Review of nanobody substitutions against RaiA

The starting design was a 118-residue nanobody (VHH) modelled against the ribosome-associated translation inhibitor RaiA from a Candidatus Woesearchaeota archaeon. All structures and effects on binding were computed rather than measured.

Target sequence: MTDEVITLGGNIELSGFREVEKINNVVINKIVGNYARKFKDSCSNFEKLHLQLKHIGSENKQVELHAKVTDNGKVFASQVVDRNLYFALDAVLKKIKAEIDK

Starting nanobody: QVQLVESGGGLVQAGGSLRLSCAASRSISDFLGMGWYRQAPGKQRELVADIIRSQGINYADSVKGRFTIARDNAKNTAYLQMNSLKPEDTAVYYCNAKIYEGGPQSLWGQGTQVTVSS

Numbering is sequential along each chain, without an antibody scheme. The nanobody sat across two helical stretches and an adjoining loop. Leu32 in CDR1 rested on RaiA's Val27, Tyr86 and Phe87. CDR2 reached the target's Arg83 through Leu85, with Asp50 forming a salt bridge, while CDR3 lay along its Ile31, Phe87 and Asp90. Each candidate was made from, and compared with, the best design so far, the incumbent.

Candidate 1. The L32V variant was predicted to bind more strongly than the starting design and became the incumbent. Like leucine, Val32 met RaiA's Val27, Tyr86 and Phe87 and hydrogen-bonded through its backbone to the target's Asn84. The unchanged contacts left the gain unexplained, though a β-branched side chain may have fitted this hydrophobic patch better.

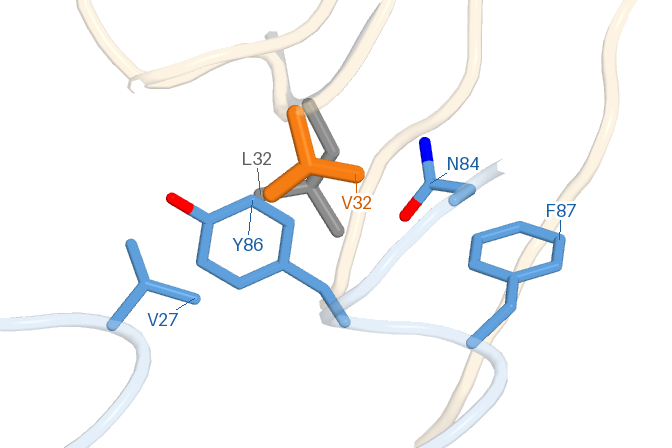
L32V beside RaiA's Val27, Asn84, Tyr86 and Phe87, with the old side chain gray, the new one orange and target residues blue. Throughout, dashed lines are the polar contacts of just the one model drawn; the description keeps to bonds found in a majority of the models.

Candidate 2. Once R53E and Q105V were in the sequence, predicted affinity was far lower. In CDR2, Glu53 still touched RaiA's Tyr86 but lost arginine's backbone hydrogen bond to it and the contact with Val27. Neighbouring Ser54 let go of the target's Val20 and Asn25. Position 105 in CDR3 only grazed RaiA's Phe87 either way, so the charge reversal was the likelier cause.

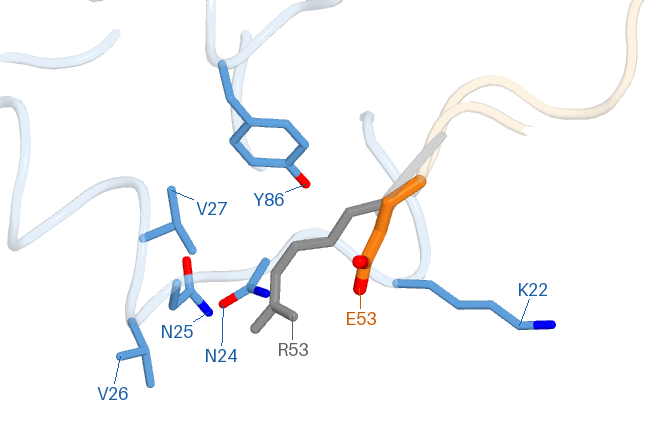
R53E near RaiA's Asn25, Val27 and Tyr86.

Candidate 3. The variant carrying K98L and Q105Y, modelled with the target, appeared a much weaker binder. It found no reliable placement. Lys98 in CDR3 had lain against RaiA's Phe87, which Gln105 only brushed. Either branching at 98 or bulk at 105 might have disturbed that approach.

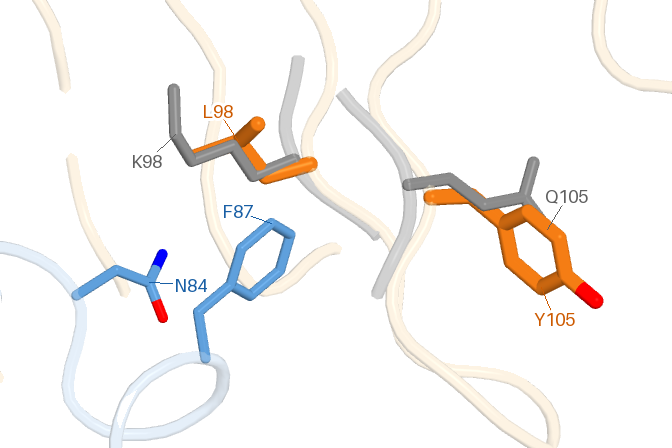
K98L and Q105Y with RaiA's Asn84 and Phe87.

Candidate 4. D50P with S106T worsened predicted binding sharply. The complex could not be modelled with confidence. Proline could not supply Asp50's salt bridge to RaiA's Arg83 and may have distorted the backbone. Ser106 had scarcely reached the target's Phe87, although a role for its substitution could not be ruled out.

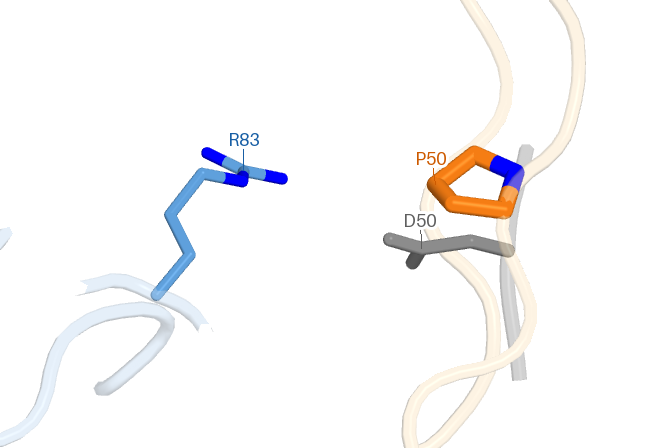
D50P opposite RaiA's Arg83.

Candidate 5. The predicted effect of G33L and Y100G was much weaker binding. No dependable pose emerged. Glycine removed the Tyr100 ring, which had touched RaiA's Ile31 and Asp90, and the hydrogen bond to the latter. Leucine added bulk where Gly33 had skimmed the target's Asn84. Either could have been responsible.

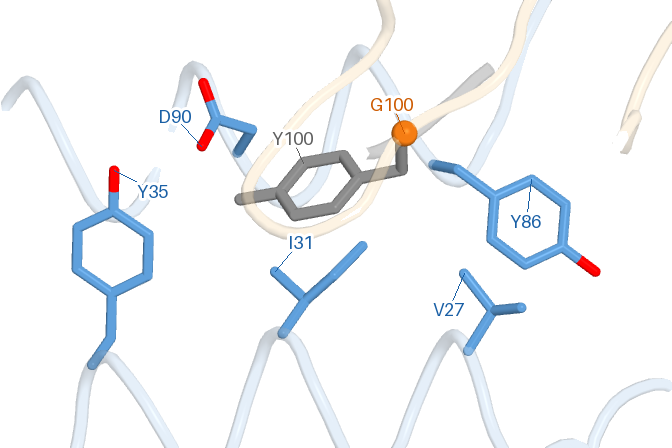
Y100G laid onto the earlier design's pose, near RaiA's Ile31, Tyr86 and Asp90.

Candidate 6. The Q105E variant was predicted to bind about as strongly as the incumbent and was not kept. Both side chains only brushed RaiA's Phe87, so the added charge presumably had little to act on.

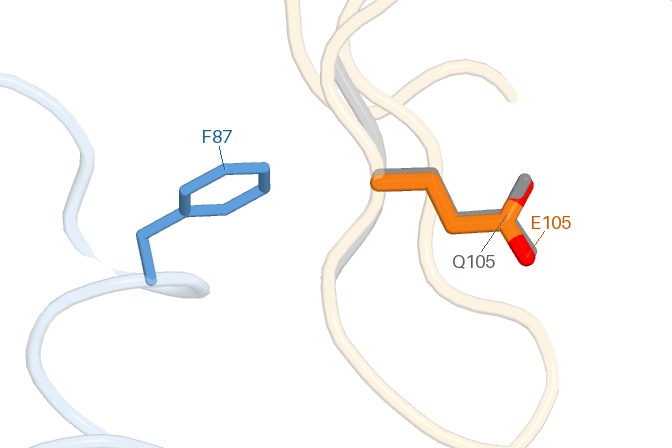
Q105E near RaiA's Phe87.

Candidate 7. With V32I and S54G in place, predicted affinity was higher, and both were carried forward. Ile32 kept valine's contacts and β-branching while adding a carbon. Gly54 gave up serine's hydrogen bonds to RaiA's Asn25 and Tyr86, retaining only light contact with its Val20, Ile23 and Tyr86. Those bonds were evidently dispensable. Fuller packing or a freer CDR2 turn could have explained the gain.

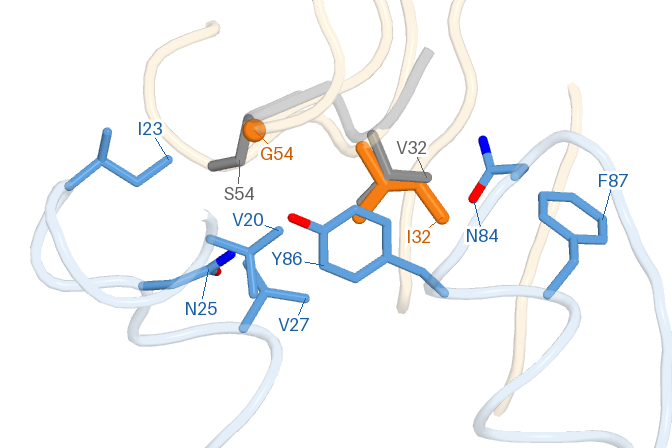
V32I and S54G among RaiA's Val20, Asn25, Val27, Tyr86 and Phe87.

Candidate 8. Modelled in complex, the variant with I32L and G54Y seemed a far weaker binder. Leu32 lost RaiA's Phe87 and the backbone bond to Asn84. Tyr54 settled against the target's Ile23, but Arg53 lost its hydrogen bonds to Asn25 and Tyr86 and its contact with Val27. CDR3 made new contacts, suggesting that the nanobody had shifted.

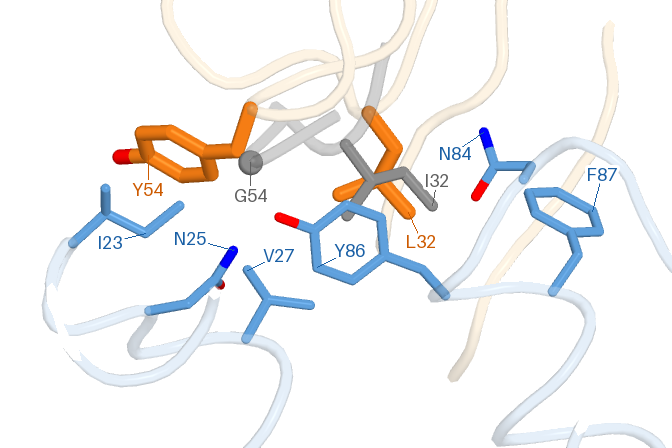
I32L and G54Y among RaiA's Ile23, Val27, Asn84, Tyr86 and Phe87.

Candidate 9. R53P with N58Y improved predicted binding and gave a new incumbent. Pro53 shed arginine's side-chain contacts but kept the backbone bond to RaiA's Tyr86. Tyr58 traded a hydrogen bond to the target's Lys61 for packing against both Lys61 and Arg83, whose long side chains suit an aromatic ring. Ile52 also reached RaiA's Tyr86, and Gln55 its Asn60 backbone and Val63. A stiffer CDR2, the new ring or both may have helped.

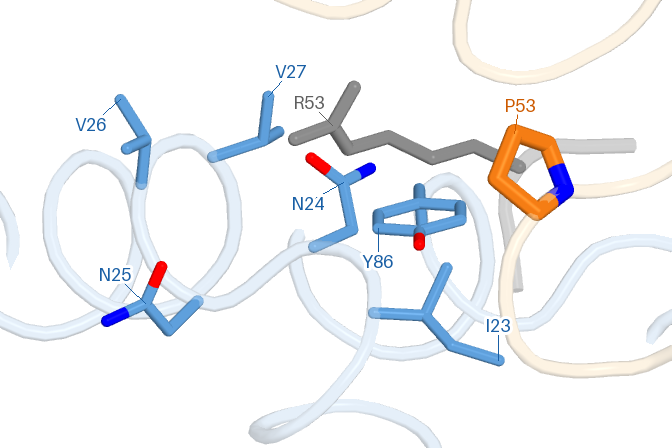
R53P near RaiA's Asn25, Val27 and Tyr86.

Candidate 10. The expected effect of I32L and Y100F was a large loss of binding. Leu32 again lost RaiA's Phe87. Lacking a hydroxyl, Phe100 could not hydrogen-bond to the target's Asp90 and lay instead against its Val27, Lys30 and Ile31. CDR2 also lost its links to RaiA's Asn60 and Val63. Neither substitution could be singled out.

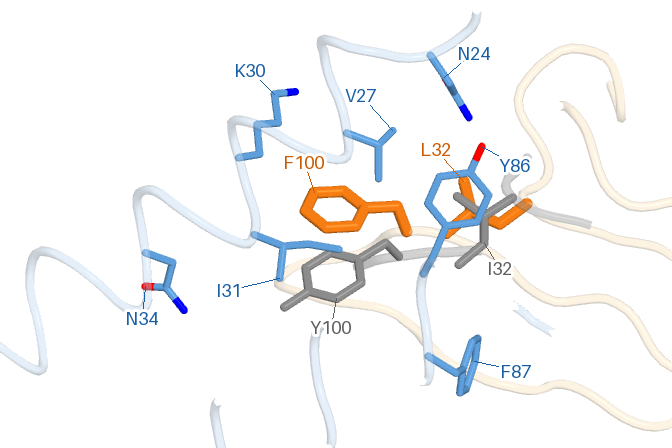
I32L and Y100F with RaiA's Val27, Lys30, Ile31, Tyr86 and Phe87.

Candidate 11. The variant with I57L and Q105G was predicted to bind less strongly than the incumbent. Ile57's backbone bond to RaiA's Asn60 gave way to glancing contact with Glu59 and Asn60, perhaps because leucine favored a different backbone shape. Gly105 stayed peripheral, but its flexibility might have contributed.

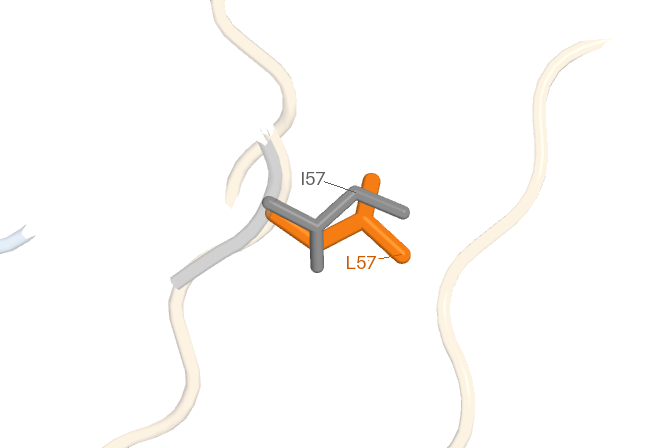
I57L, with no target residue close enough to be drawn.

Candidate 12. Once P53L was introduced, computed affinity was far lower. Leu53 kept the backbone bond to RaiA's Tyr86 and added packing against that residue and Asn24. Further along CDR2, Gln55 and Ile57 lost their bonds to the target's Asn60, and Gln55 left Val63. Leucine may have fitted the turn poorly, despite its extra contacts.

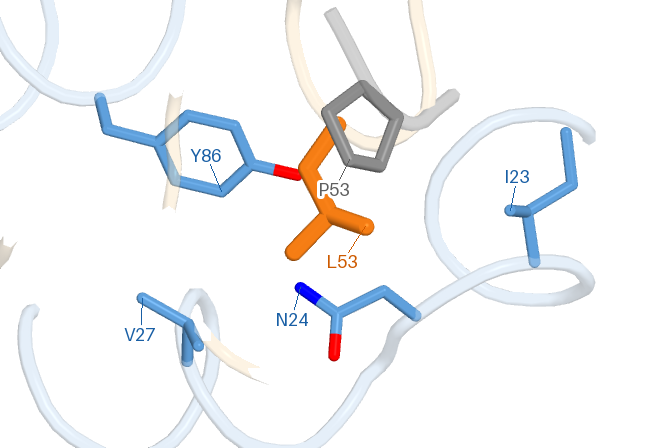
P53L near RaiA's Asn24 and Tyr86.

Candidate 13. The modelled I52A variant appeared to bind much more weakly. Ile52 had nestled against RaiA's Arg83, Asn84 and Tyr86, whereas alanine hardly reached Asn84. CDR2 rearranged and lost its links to the target's Asn60 and Val63. This single substitution suggested that hydrophobic bulk at 52 anchored the loop.

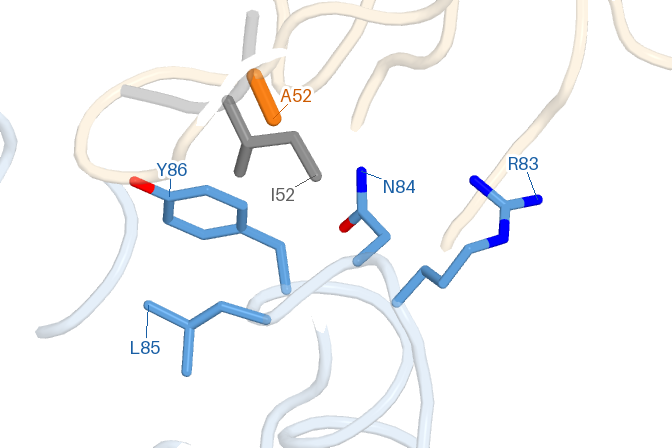
I52A facing RaiA's Arg83, Asn84 and Tyr86.

Candidate 14. I32L with P53L worsened predicted binding greatly. Leu32 kept its hydrophobic partners but lost the backbone bond to RaiA's Asn84, while Leu53 leaned on the target's Ile23 and Asn24. P53L alone had already caused a large drop, so this said little about position 32.

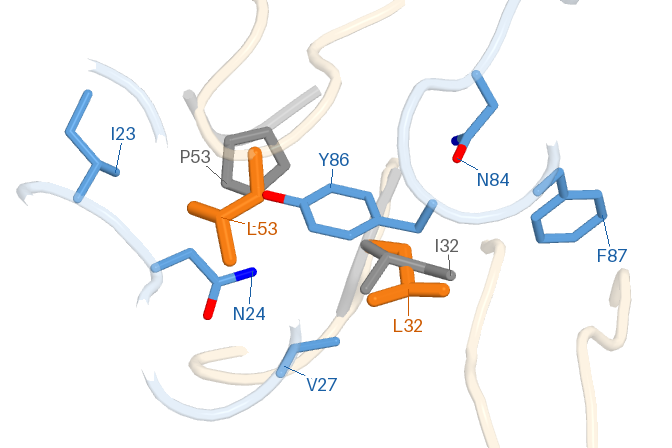
I32L and P53L with RaiA's Ile23, Asn24, Asn84, Tyr86 and Phe87.

Candidate 15. The computed effect of Q105D was to leave binding about the same, and the incumbent stayed. Asp105 skimmed RaiA's Phe87 as glutamine had, and Pro53 picked up the target's Asn24. This edge position again seemed indifferent to negative charge.

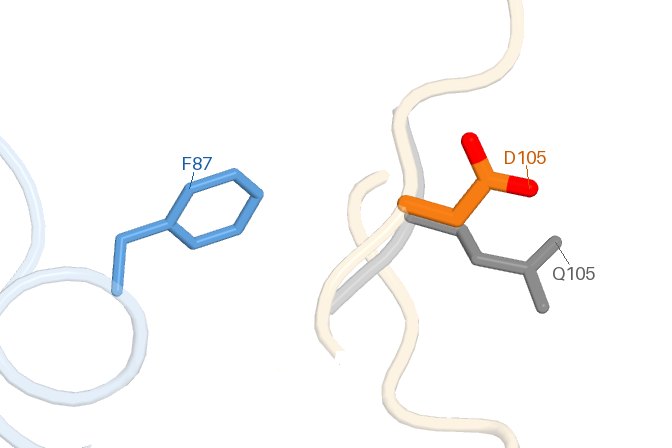
Q105D near RaiA's Phe87.

Candidate 16. The G56E variant was predicted to bind about as strongly as the incumbent and was not adopted. Gly56 had brushed RaiA's Asn60, whereas glutamate found no lasting partner. Pro53 gained packing against the target's Asn24 and Tyr86, while Gln55 and Ile57 lost their links to Asn60 and Val63. Losing those same links therefore probably did not, by itself, explain candidates 10, 12 and 13.

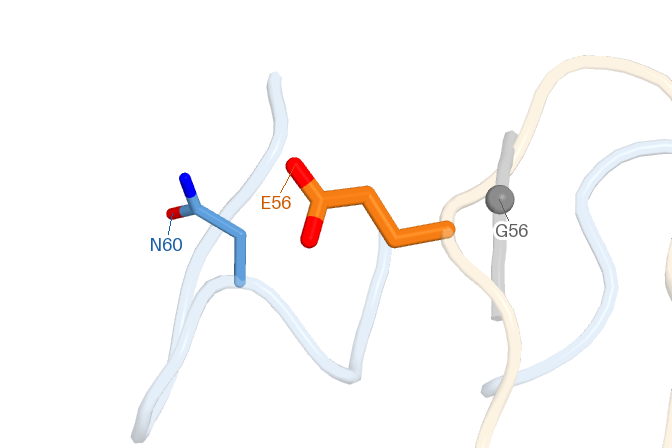
G56E near RaiA's Asn60.

The best design overall was candidate 9, which differed from the start by L32I, R53P, S54G and N58Y. It had a confidently modelled interface and was predicted to bind far more strongly than the starting nanobody.

Final nanobody: QVQLVESGGGLVQAGGSLRLSCAASRSISDFIGMGWYRQAPGKQRELVADIIPGQGIYYADSVKGRFTIARDNAKNTAYLQMNSLKPEDTAVYYCNAKIYEGGPQSLWGQGTQVTVSS

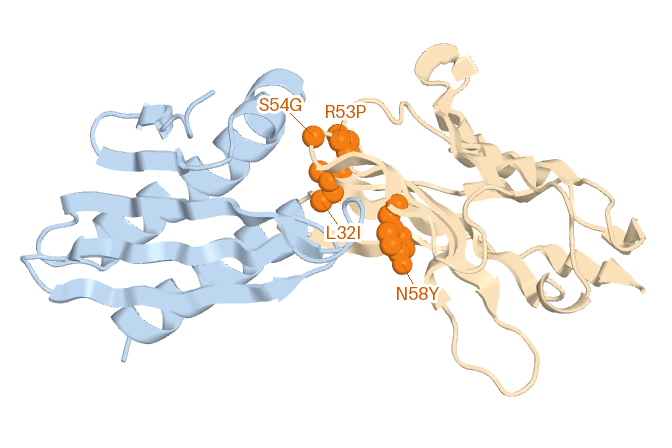
The final complex, with RaiA pale blue, the nanobody pale orange and side chains that differ from the start as orange spheres.

The predictions favored a binder centred on RaiA's Arg83 through Phe87 and nearby Val27. On the nanobody, that meant a β-branched hydrophobic residue at 32 and a bulky one at 52. Pro53, Gly54 and an aromatic residue at 58 were favored too, although each arrived in a pair. The best model also retained Asp50 against the target's Arg83, Gln55 bonding to its backbone, Ile57 at its Asn60, Lys98 on its Phe87 and Tyr100 bonding to its Asp90.

The clearest substitutions to avoid were alanine at 52 and leucine at 53, each predicted to be very costly alone. Leucine at 32 trailed valine in the predictions. Paired substitutions also cautioned against glutamate at 53, tyrosine at 54, and giving up Asp50 or the Tyr100 hydroxyl. Positions 56 and 105 tolerated acidic residues, with no predicted gain.